# Substitutions in a minibinder against a monooxygenase

The target was an antibiotic biosynthesis monooxygenase from Chloroflexota.

Target sequence: MPAYGCYVKFTTQPGQRDALVEHLLSAAAFIEKAAGCELYIINTSPTEPESVWVTEVWRSQEEHDASLTIEGAQAAIKQVLPLLAGSPEKIDVLPVGGKGLSLA

Starting binder: SLLIRILRNFRRTLRRDKKATTRKTIQKLIQFLMDITDELIAEAKKHPEEDEAEVAALAAAGGGGGGGSPIAKIIRIYFFLQWFLNMILRRRQ

Predicted structure:
């Protein structure tokens, strides 16, 4: 099965970046324990104070799909969405190799 | 109303996409989005004084920058559901 990766960008309302980071770190503590999660990093931008990026690598797309839950969606609607200035952005990628990637 | 038409069209899209996918986990998530959309329709019906120009402006802005009005909140949730659907189906936003 090919590995799956993505980059998700959140843009927050002014002053809400750190609140979003706190919520995302809390969610990440559960998601990174999910089967097939290889990398789940919460990033801030050095130049864009309202931007938060999530870097994900999963063993397979199917395992990433399996990590999506109704409870996670409800939490995002309740806790994350009010902090955002617009819809998140997502770029899907297929990791093919490199340091930090266990595809053997 | 314009808002209810937008939400009903989205619900129709959700039903179509649910039938088109064979992945049970994704089907359950789409059903959840349909349930939320039904709640948004019910909420929208409580605001018959809808300003069609406001709805159109919020829709053009992708749900961002709206005030705290009930209409703006409904539209903000709608765009998040649209993003979520596209994310689980690997579609462009």
């Amino acid at each position: 099965m090919p590995a799956y990766g993505c980059y998700v960008k959140f843009t927050t309302q002014p002053g809400q970046r750190d609140a979003l980071v706190e919520h995302l770190l809390s969610a990440a503590a559960f998601i990174e324990k999910a089967a097939g999660c290889e990398l789940y990093i919460i990033n801030t931008s050095p130049t864009e104070p309202e931007s938060v990026w999530v870097t994900e690598v999963w063993r397979s797309q199917e395992e990433h799909d399996a990590s999506l839950t109704i409870e996670g969606a409800q939490a995002a609607i309740k806790q994350v969405l009010p902090l955002l200035a617009g819809s998140p952005e997502k770029i899907d990628v297929l990791p093919v190799g490199g340091k930090g990637l266990s595809l053997a | 109303s314009l808002l209810i038409r937008i939400l009903r069209n989205f619900r129709r899209t959700l039903r179509r996409d649910k039938k088109a996918t064979t992945r049970k986990t994704i089907q359950k998530l789409i059903q959840f989005l349909m349930d939320i959309t039904d709640e948004l329709i019910a909420e929208a019906k409580k605001h018959p004084e809808e300003d069609e120009a406001e709805v159109a402006a919020l829709a053009a802005a992708g749900g961002g920058g709206g005030g705290g009005s009930p209409i703006a909140k409904i539209i903000r949730i709608y765009f998040f559901l649209q993003w979520f659907l596209n994310m689980i189906l690997r579609r462009r936003q």

Every structure and outcome here was predicted by computation, and none was measured.

## Trial 1: leucine 29 and isoleucine 77 to phenylalanine, leucine 81 to valine

These binder substitutions ranked far worse than the start. In helix 2, Phe29 left target Leu68 and Thr69 for Ala73, Gln74 and Ile77, while the two helix 4 positions kept their partners. The binder shifted, and its Arg23 lost a salt bridge to target Asp65.

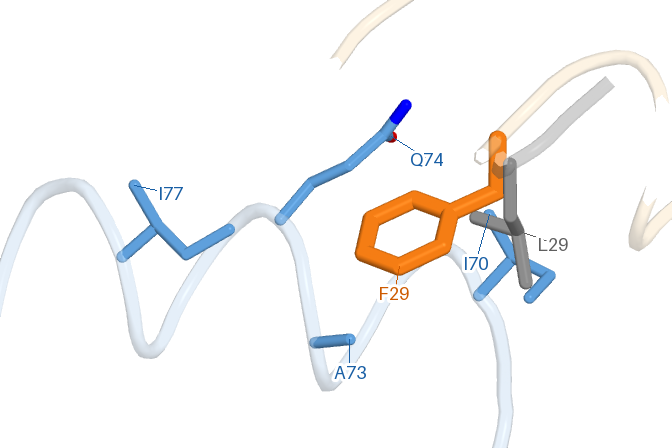
Leucine 29 to phenylalanine, overlaid on the new pose near target Ile70, Gln74 and Ile77, with the old side chain gray, the new orange and target residues blue. The close-ups each come from a single predicted structure, whose polar contacts are dashed; the text counts only contacts that most of the models share.

## Trial 2: leucine 29 to isoleucine, phenylalanine 32 to glutamine, arginine 76 to tryptophan

The variant came out far behind the start in the prediction. Binder position 29 lost target Thr69, and position 32, also in helix 2, lost target Ile70 and Ala73. Broader packing by Trp76 in helix 4 apparently could not compensate.

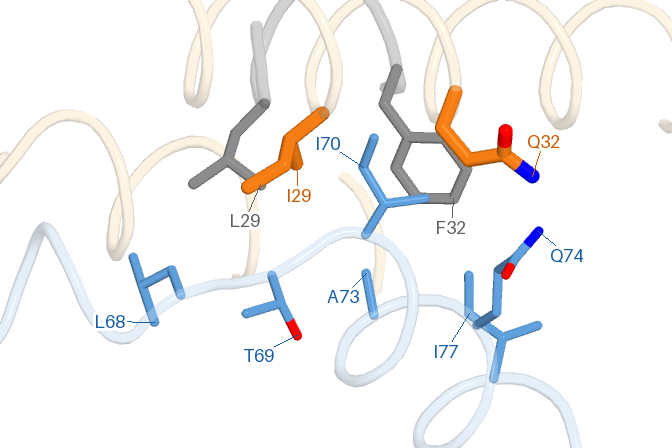
Leucine 29 to isoleucine and phenylalanine 32 to glutamine, near target Leu68, Ile70 and Gln74.

## Trial 3: glycine 64 to lysine, isoleucine 71 to alanine, asparagine 86 to aspartate

This set ranked about level with the start and was dropped. Binder loop position 64 only grazed the target, and positions 71 and 86 in helix 4 never held a contact.

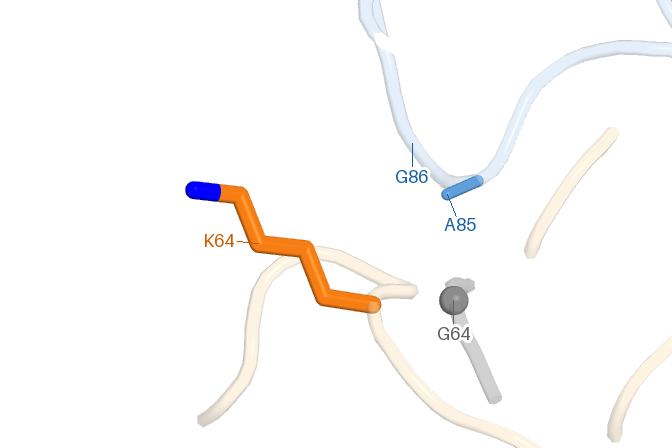
Glycine 64 to lysine, near target Ala85 and Gly86.

## Trial 4: lysine 28 to leucine, phenylalanine 79 and leucine 81 to isoleucine

The ranking hardly moved, leaving the start as the running best. Old and new side chains merely brushed target Ile70, Ser87 and Ile77, respectively, which may explain the tolerance.

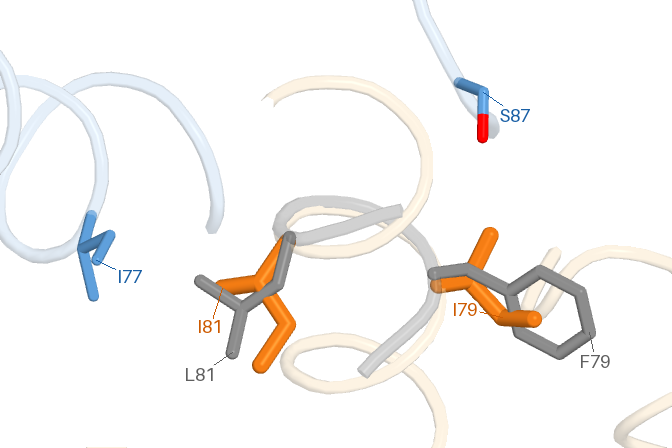
Phenylalanine 79 and leucine 81 to isoleucine, near target Ser87 and Ile77.

## Trial 5: phenylalanine 32 to glutamate, phenylalanine 84 to tryptophan

The pair scored far below the start. Both original rings, from helices 2 and 4, had met target Ala73. The variant could not be placed reliably, so its contacts were unknown, but charge and extra bulk plausibly suited this nonpolar patch poorly.

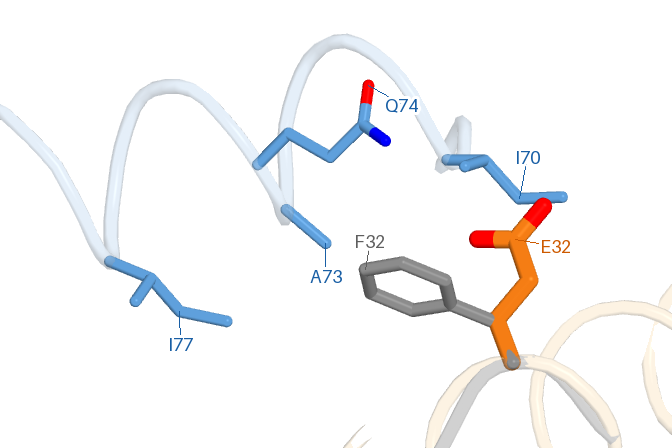
Phenylalanine 32 to glutamate, overlaid on the earlier pose near target Ile70, Ala73 and Gln74.

## Trial 6: isoleucine 36 to valine, glycine 64 to lysine, arginine 90 to histidine

This combination ranked better and became the running best. In the binder's tail, His90 hydrogen-bonded to target Gln61 and Asp65, whereas arginine had paired with Asp65 but lain near the like-charged target Lys90. Binder Val36 and Lys64 made only glancing contact, and no substitution could be credited alone.

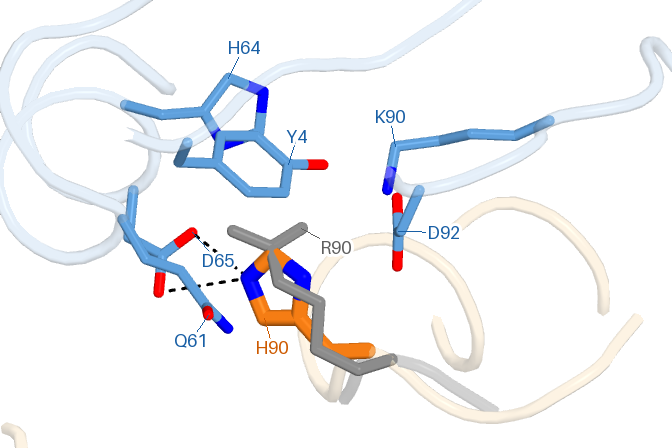
Arginine 90 to histidine, near target Gln61, Asp65 and Lys90.

## Trial 7: leucine 29 to asparagine, phenylalanine 32 to tryptophan, methionine 87 to phenylalanine

By the score, this was far inferior to the running best. Binder Asn29 traded packing against target Thr69 and Ile70 for a hydrogen bond to the target backbone, and binder Trp32 left target Ile70 and Ala73. These losses probably outweighed the contact that Phe87, in helix 4, added with target His64.

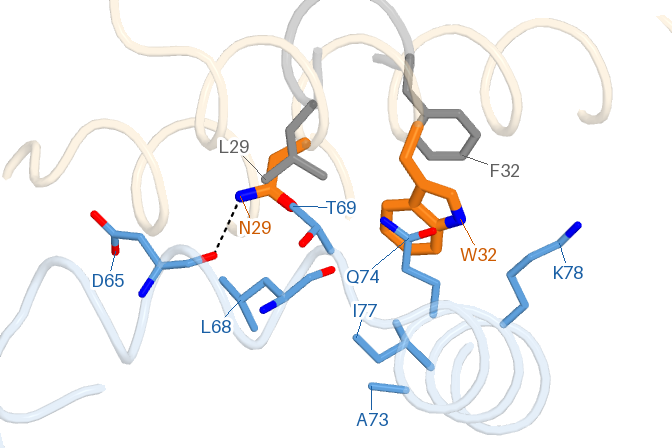
Leucine 29 to asparagine and phenylalanine 32 to tryptophan, near target Asp65, Gln74 and Lys78.

## Trial 8: threonine 25 to isoleucine, glycine 66 to glutamate, histidine 90 to arginine

The variant roughly tied with the running best and was not kept. Binder Arg90 regained both its salt bridge to target Asp65 and its proximity to target Lys90, possibly offsetting effects. The binder's Ile25 (helix 2) and Glu66 (loop) only skimmed the surface.

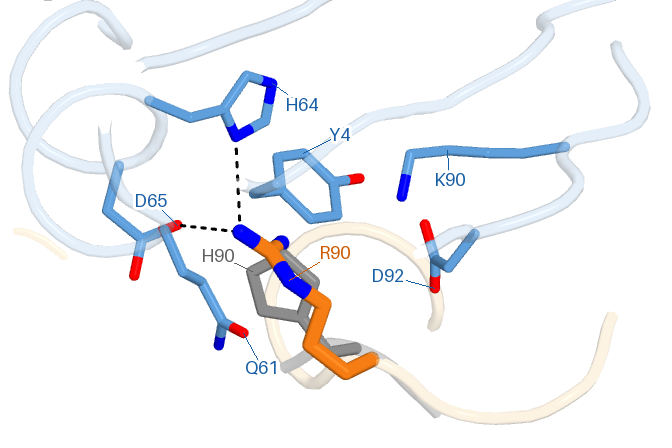
Histidine 90 to arginine, near target His64, Asp65 and Lys90.

## Trial 9: arginine 23 to histidine, methionine 87 to isoleucine, histidine 90 to serine

Together these were expected to hurt greatly. Binder loop position 23 lost its salt bridge to target Asp65, position 87 lost target Lys90, and the short serine lacked histidine's hydrogen bonds. The pose shifted, perhaps because several anchors went at once.

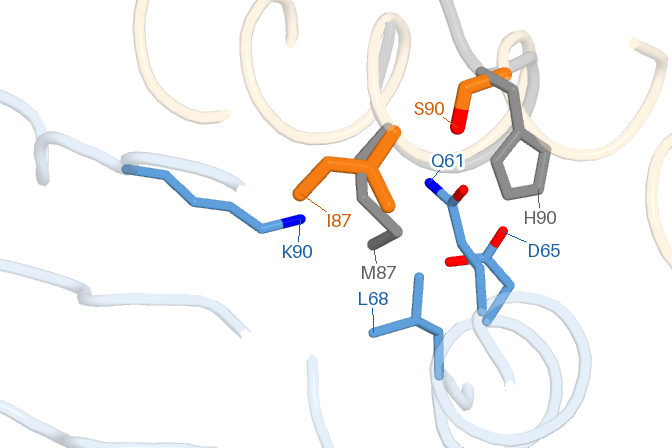
Methionine 87 to isoleucine and histidine 90 to serine, overlaid on the new pose near target Asp65, Leu68 and Lys90.

## Trial 10: isoleucine 26 to lysine, glycine 66 to glutamate, histidine 90 to arginine

These came out ahead in the prediction and were carried forward. Binder Lys26, in helix 2, joined Arg90 in pairing with target Asp65, while binder Arg23 switched to target Glu62. In the loop, Glu66 rested against target Pro14, and the Gly65 backbone bonded to target Gln13 and Ala85. Trial 8 shared two of these substitutions, so the advantage probably lay in adding Lys26, retaining Thr25, or both.

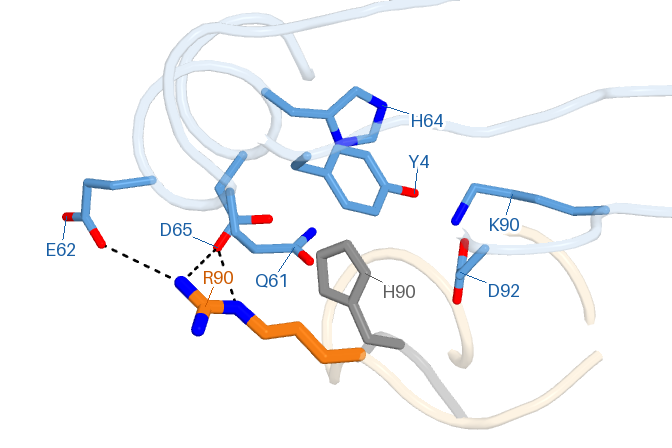
Histidine 90 to arginine, near target Gln61, Glu62 and Asp65.

## Trial 11: glutamate 50 to valine, aspartate 51 to proline, lysine 73 to glutamine

The prediction was essentially unchanged, and the running best stood. Neither the two loop positions nor position 73 in helix 4 engaged the target consistently, before or after.

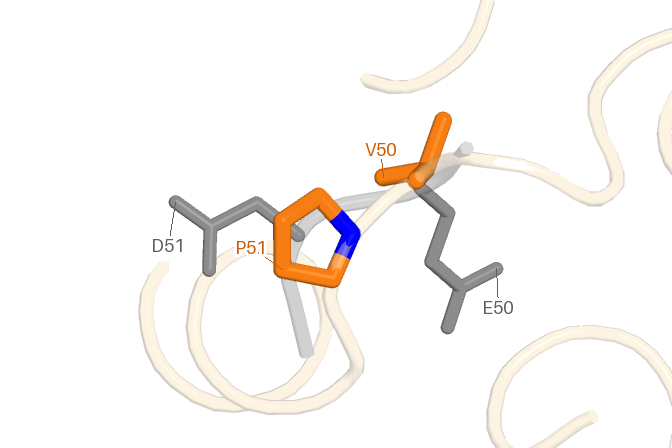
Glutamate 50 to valine and aspartate 51 to proline, with no target residue nearby.

## Trial 12: arginine 23 to lysine, threonine 25 to isoleucine

This pair ranked worse than the running best. Position 23 lost its salt bridge to target Glu62, and Ile25 scarcely reached target Leu68. Binder Leu29 and Met87 also parted from target Thr69 and His64, leaving the cause unresolved.

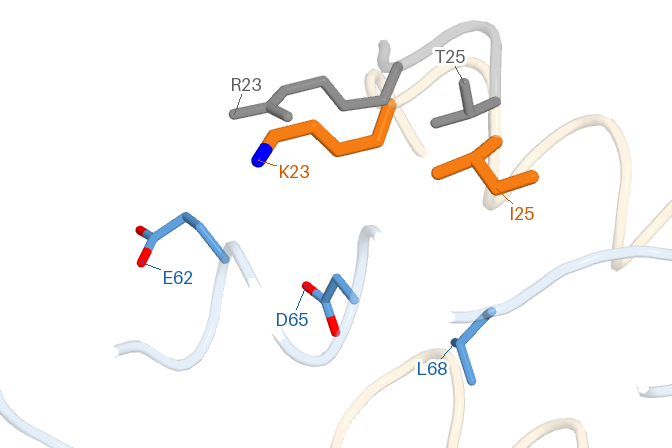
Arginine 23 to lysine and threonine 25 to isoleucine, near target Glu62, Asp65 and Leu68.

## Trial 13: leucine 29 to serine, phenylalanine 32 to isoleucine, glutamate 66 to arginine

The design scored far below the running best. The smaller helix 2 residues surrendered packing against target Leu68, Thr69, Ile70, Ala73 and Ile77. A new salt bridge from binder Arg66 to target Glu50 seemed a poor exchange for so much nonpolar contact.

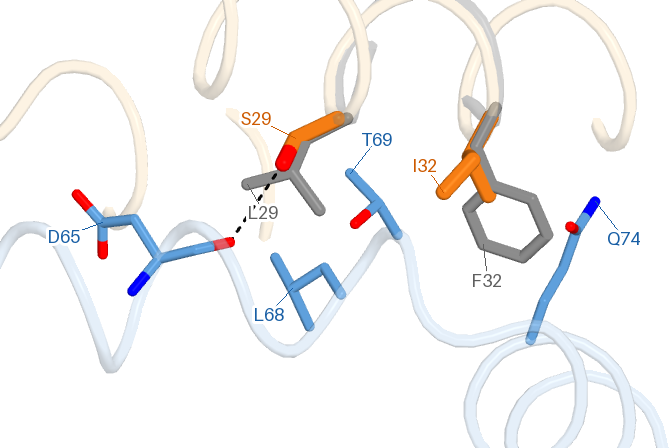
Leucine 29 to serine and phenylalanine 32 to isoleucine, overlaid on the new pose near target Leu68, Thr69 and Gln74.

## Trial 14: glycine 65 to serine, arginine 76 to lysine, arginine 90 to leucine

These substitutions were expected to hurt. Binder Ser65 preserved the loop's backbone bonds, and Lys76 added hydrogen bonds to the target backbone. Uncharged Leu90, however, could not pair with target Asp65, a likely cost, and binder Glu66 left target Pro14.

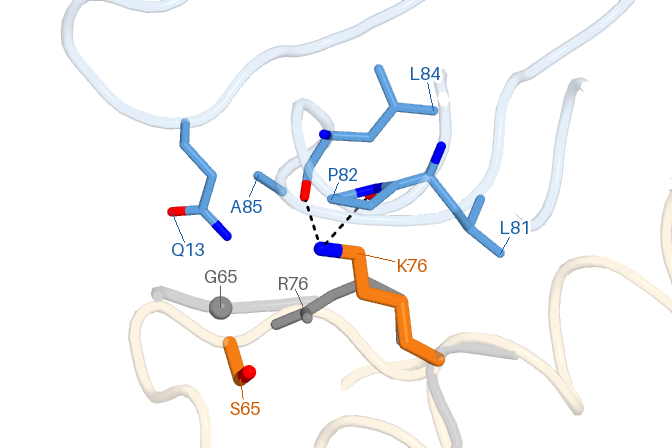
Glycine 65 to serine and arginine 76 to lysine, near target Gln13, Leu81 and Ala85.

## Trial 15: threonine 25 to isoleucine, glutamate 49 to aspartate

The variant fell behind the running best. Binder loop position 49 held no contact either way, casting suspicion on Ile25. Every variant carrying it lost the contact between binder Leu29 and target Thr69, although trial 8 showed no net penalty.

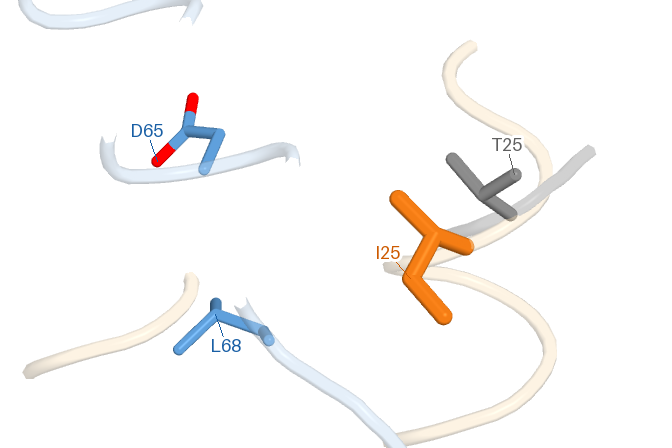
Threonine 25 to isoleucine, near target Asp65 and Leu68.

## Trial 16: arginine 23 to lysine, arginine 92 to proline

The pair scored above the running best and replaced it. Neither new loop residue held a target contact, and binder positions 23 and 26 lost their salt bridges, so direct contacts did not explain the gain. Helix 2 released target Ile70, while its Thr25 settled against target Asp65 and Ala66 and its Lys28 against target Thr69.

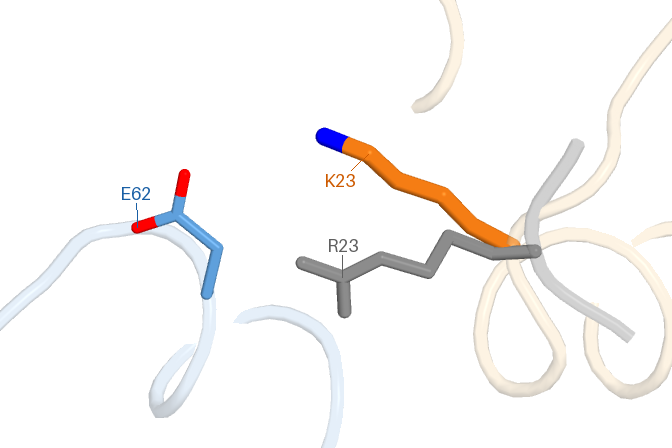
Arginine 23 to lysine, near target Glu62.

## Trial 17: glutamate 66 to lysine, phenylalanine 80 to methionine, arginine 90 to tyrosine

This set ranked far worse than the running best. In helix 4, Met80 lost the ring's contacts with target Ile77 and Pro88, and binder Tyr90 offered target Asp65 a hydrogen bond instead of a salt bridge. The pose shifted, and these losses presumably outweighed a new pairing of binder Lys66 with target Glu50.

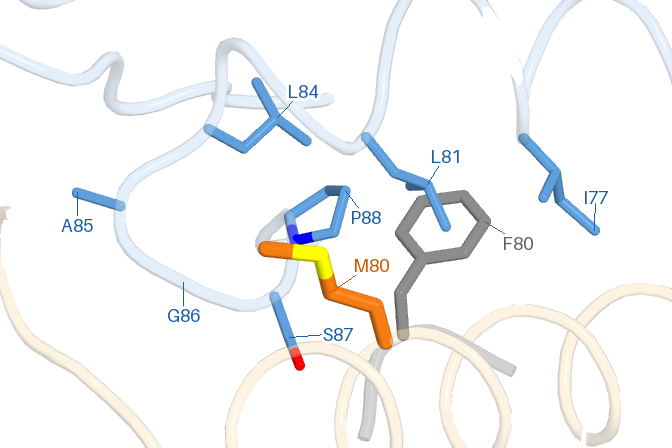
Phenylalanine 80 to methionine, near target Ile77, Leu81, Leu84 and Pro88.

## What the predictions favor

The best design came from trial 16 and ranked far better than the start, with a confidently predicted interface. It carried Lys23, Lys26, Val36, Lys64, Glu66 and Pro92, with Arg90 restored.

Final binder: SLLIRILRNFRRTLRRDKKATTKKTKQKLIQFLMDVTDELIAEAKKHPEEDEAEVAALAAAGGKGEGGSPIAKIIRIYFFLQWFLNMILRRPQ

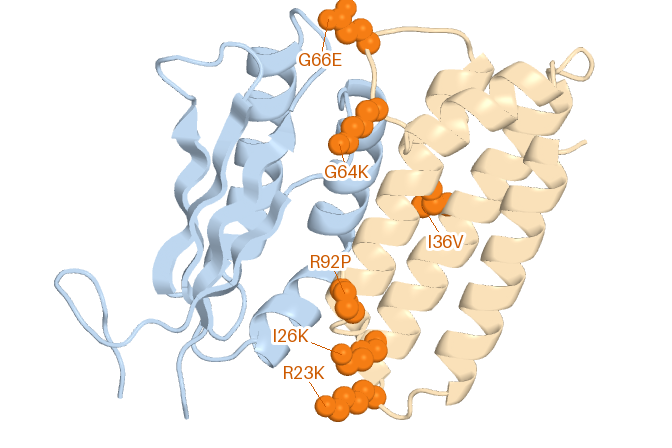
The final complex, with the target pale blue, the binder pale orange and side chains differing from the start as orange spheres.

The predictions favor a nonpolar face built from two binder helices. In helix 2, Leu29 covered target Leu68 and Thr69, and Phe32 covered target Gln74, Ile77 and Lys78. Helix 4 placed aromatic Phe80 against target Ile77, Leu81 and Leu84, and its Trp83, never varied, hydrogen-bonded to the backbone of target Pro88. Binder Phe84 and Met87 completed the face.

Around it, the predictions favor polar partners for target Gln61 and Asp65, notably arginine or histidine at binder position 90. They also favor keeping binder Thr25, with loop positions 65 to 67 lying against target Gln13, Pro14 and Ala85.

The main thing to avoid is reshaping the nonpolar face. Every variant altering binder position 29, 32, 80, 84 or 87 ranked far worse, even with a new salt bridge elsewhere, although none of those substitutions was tested alone.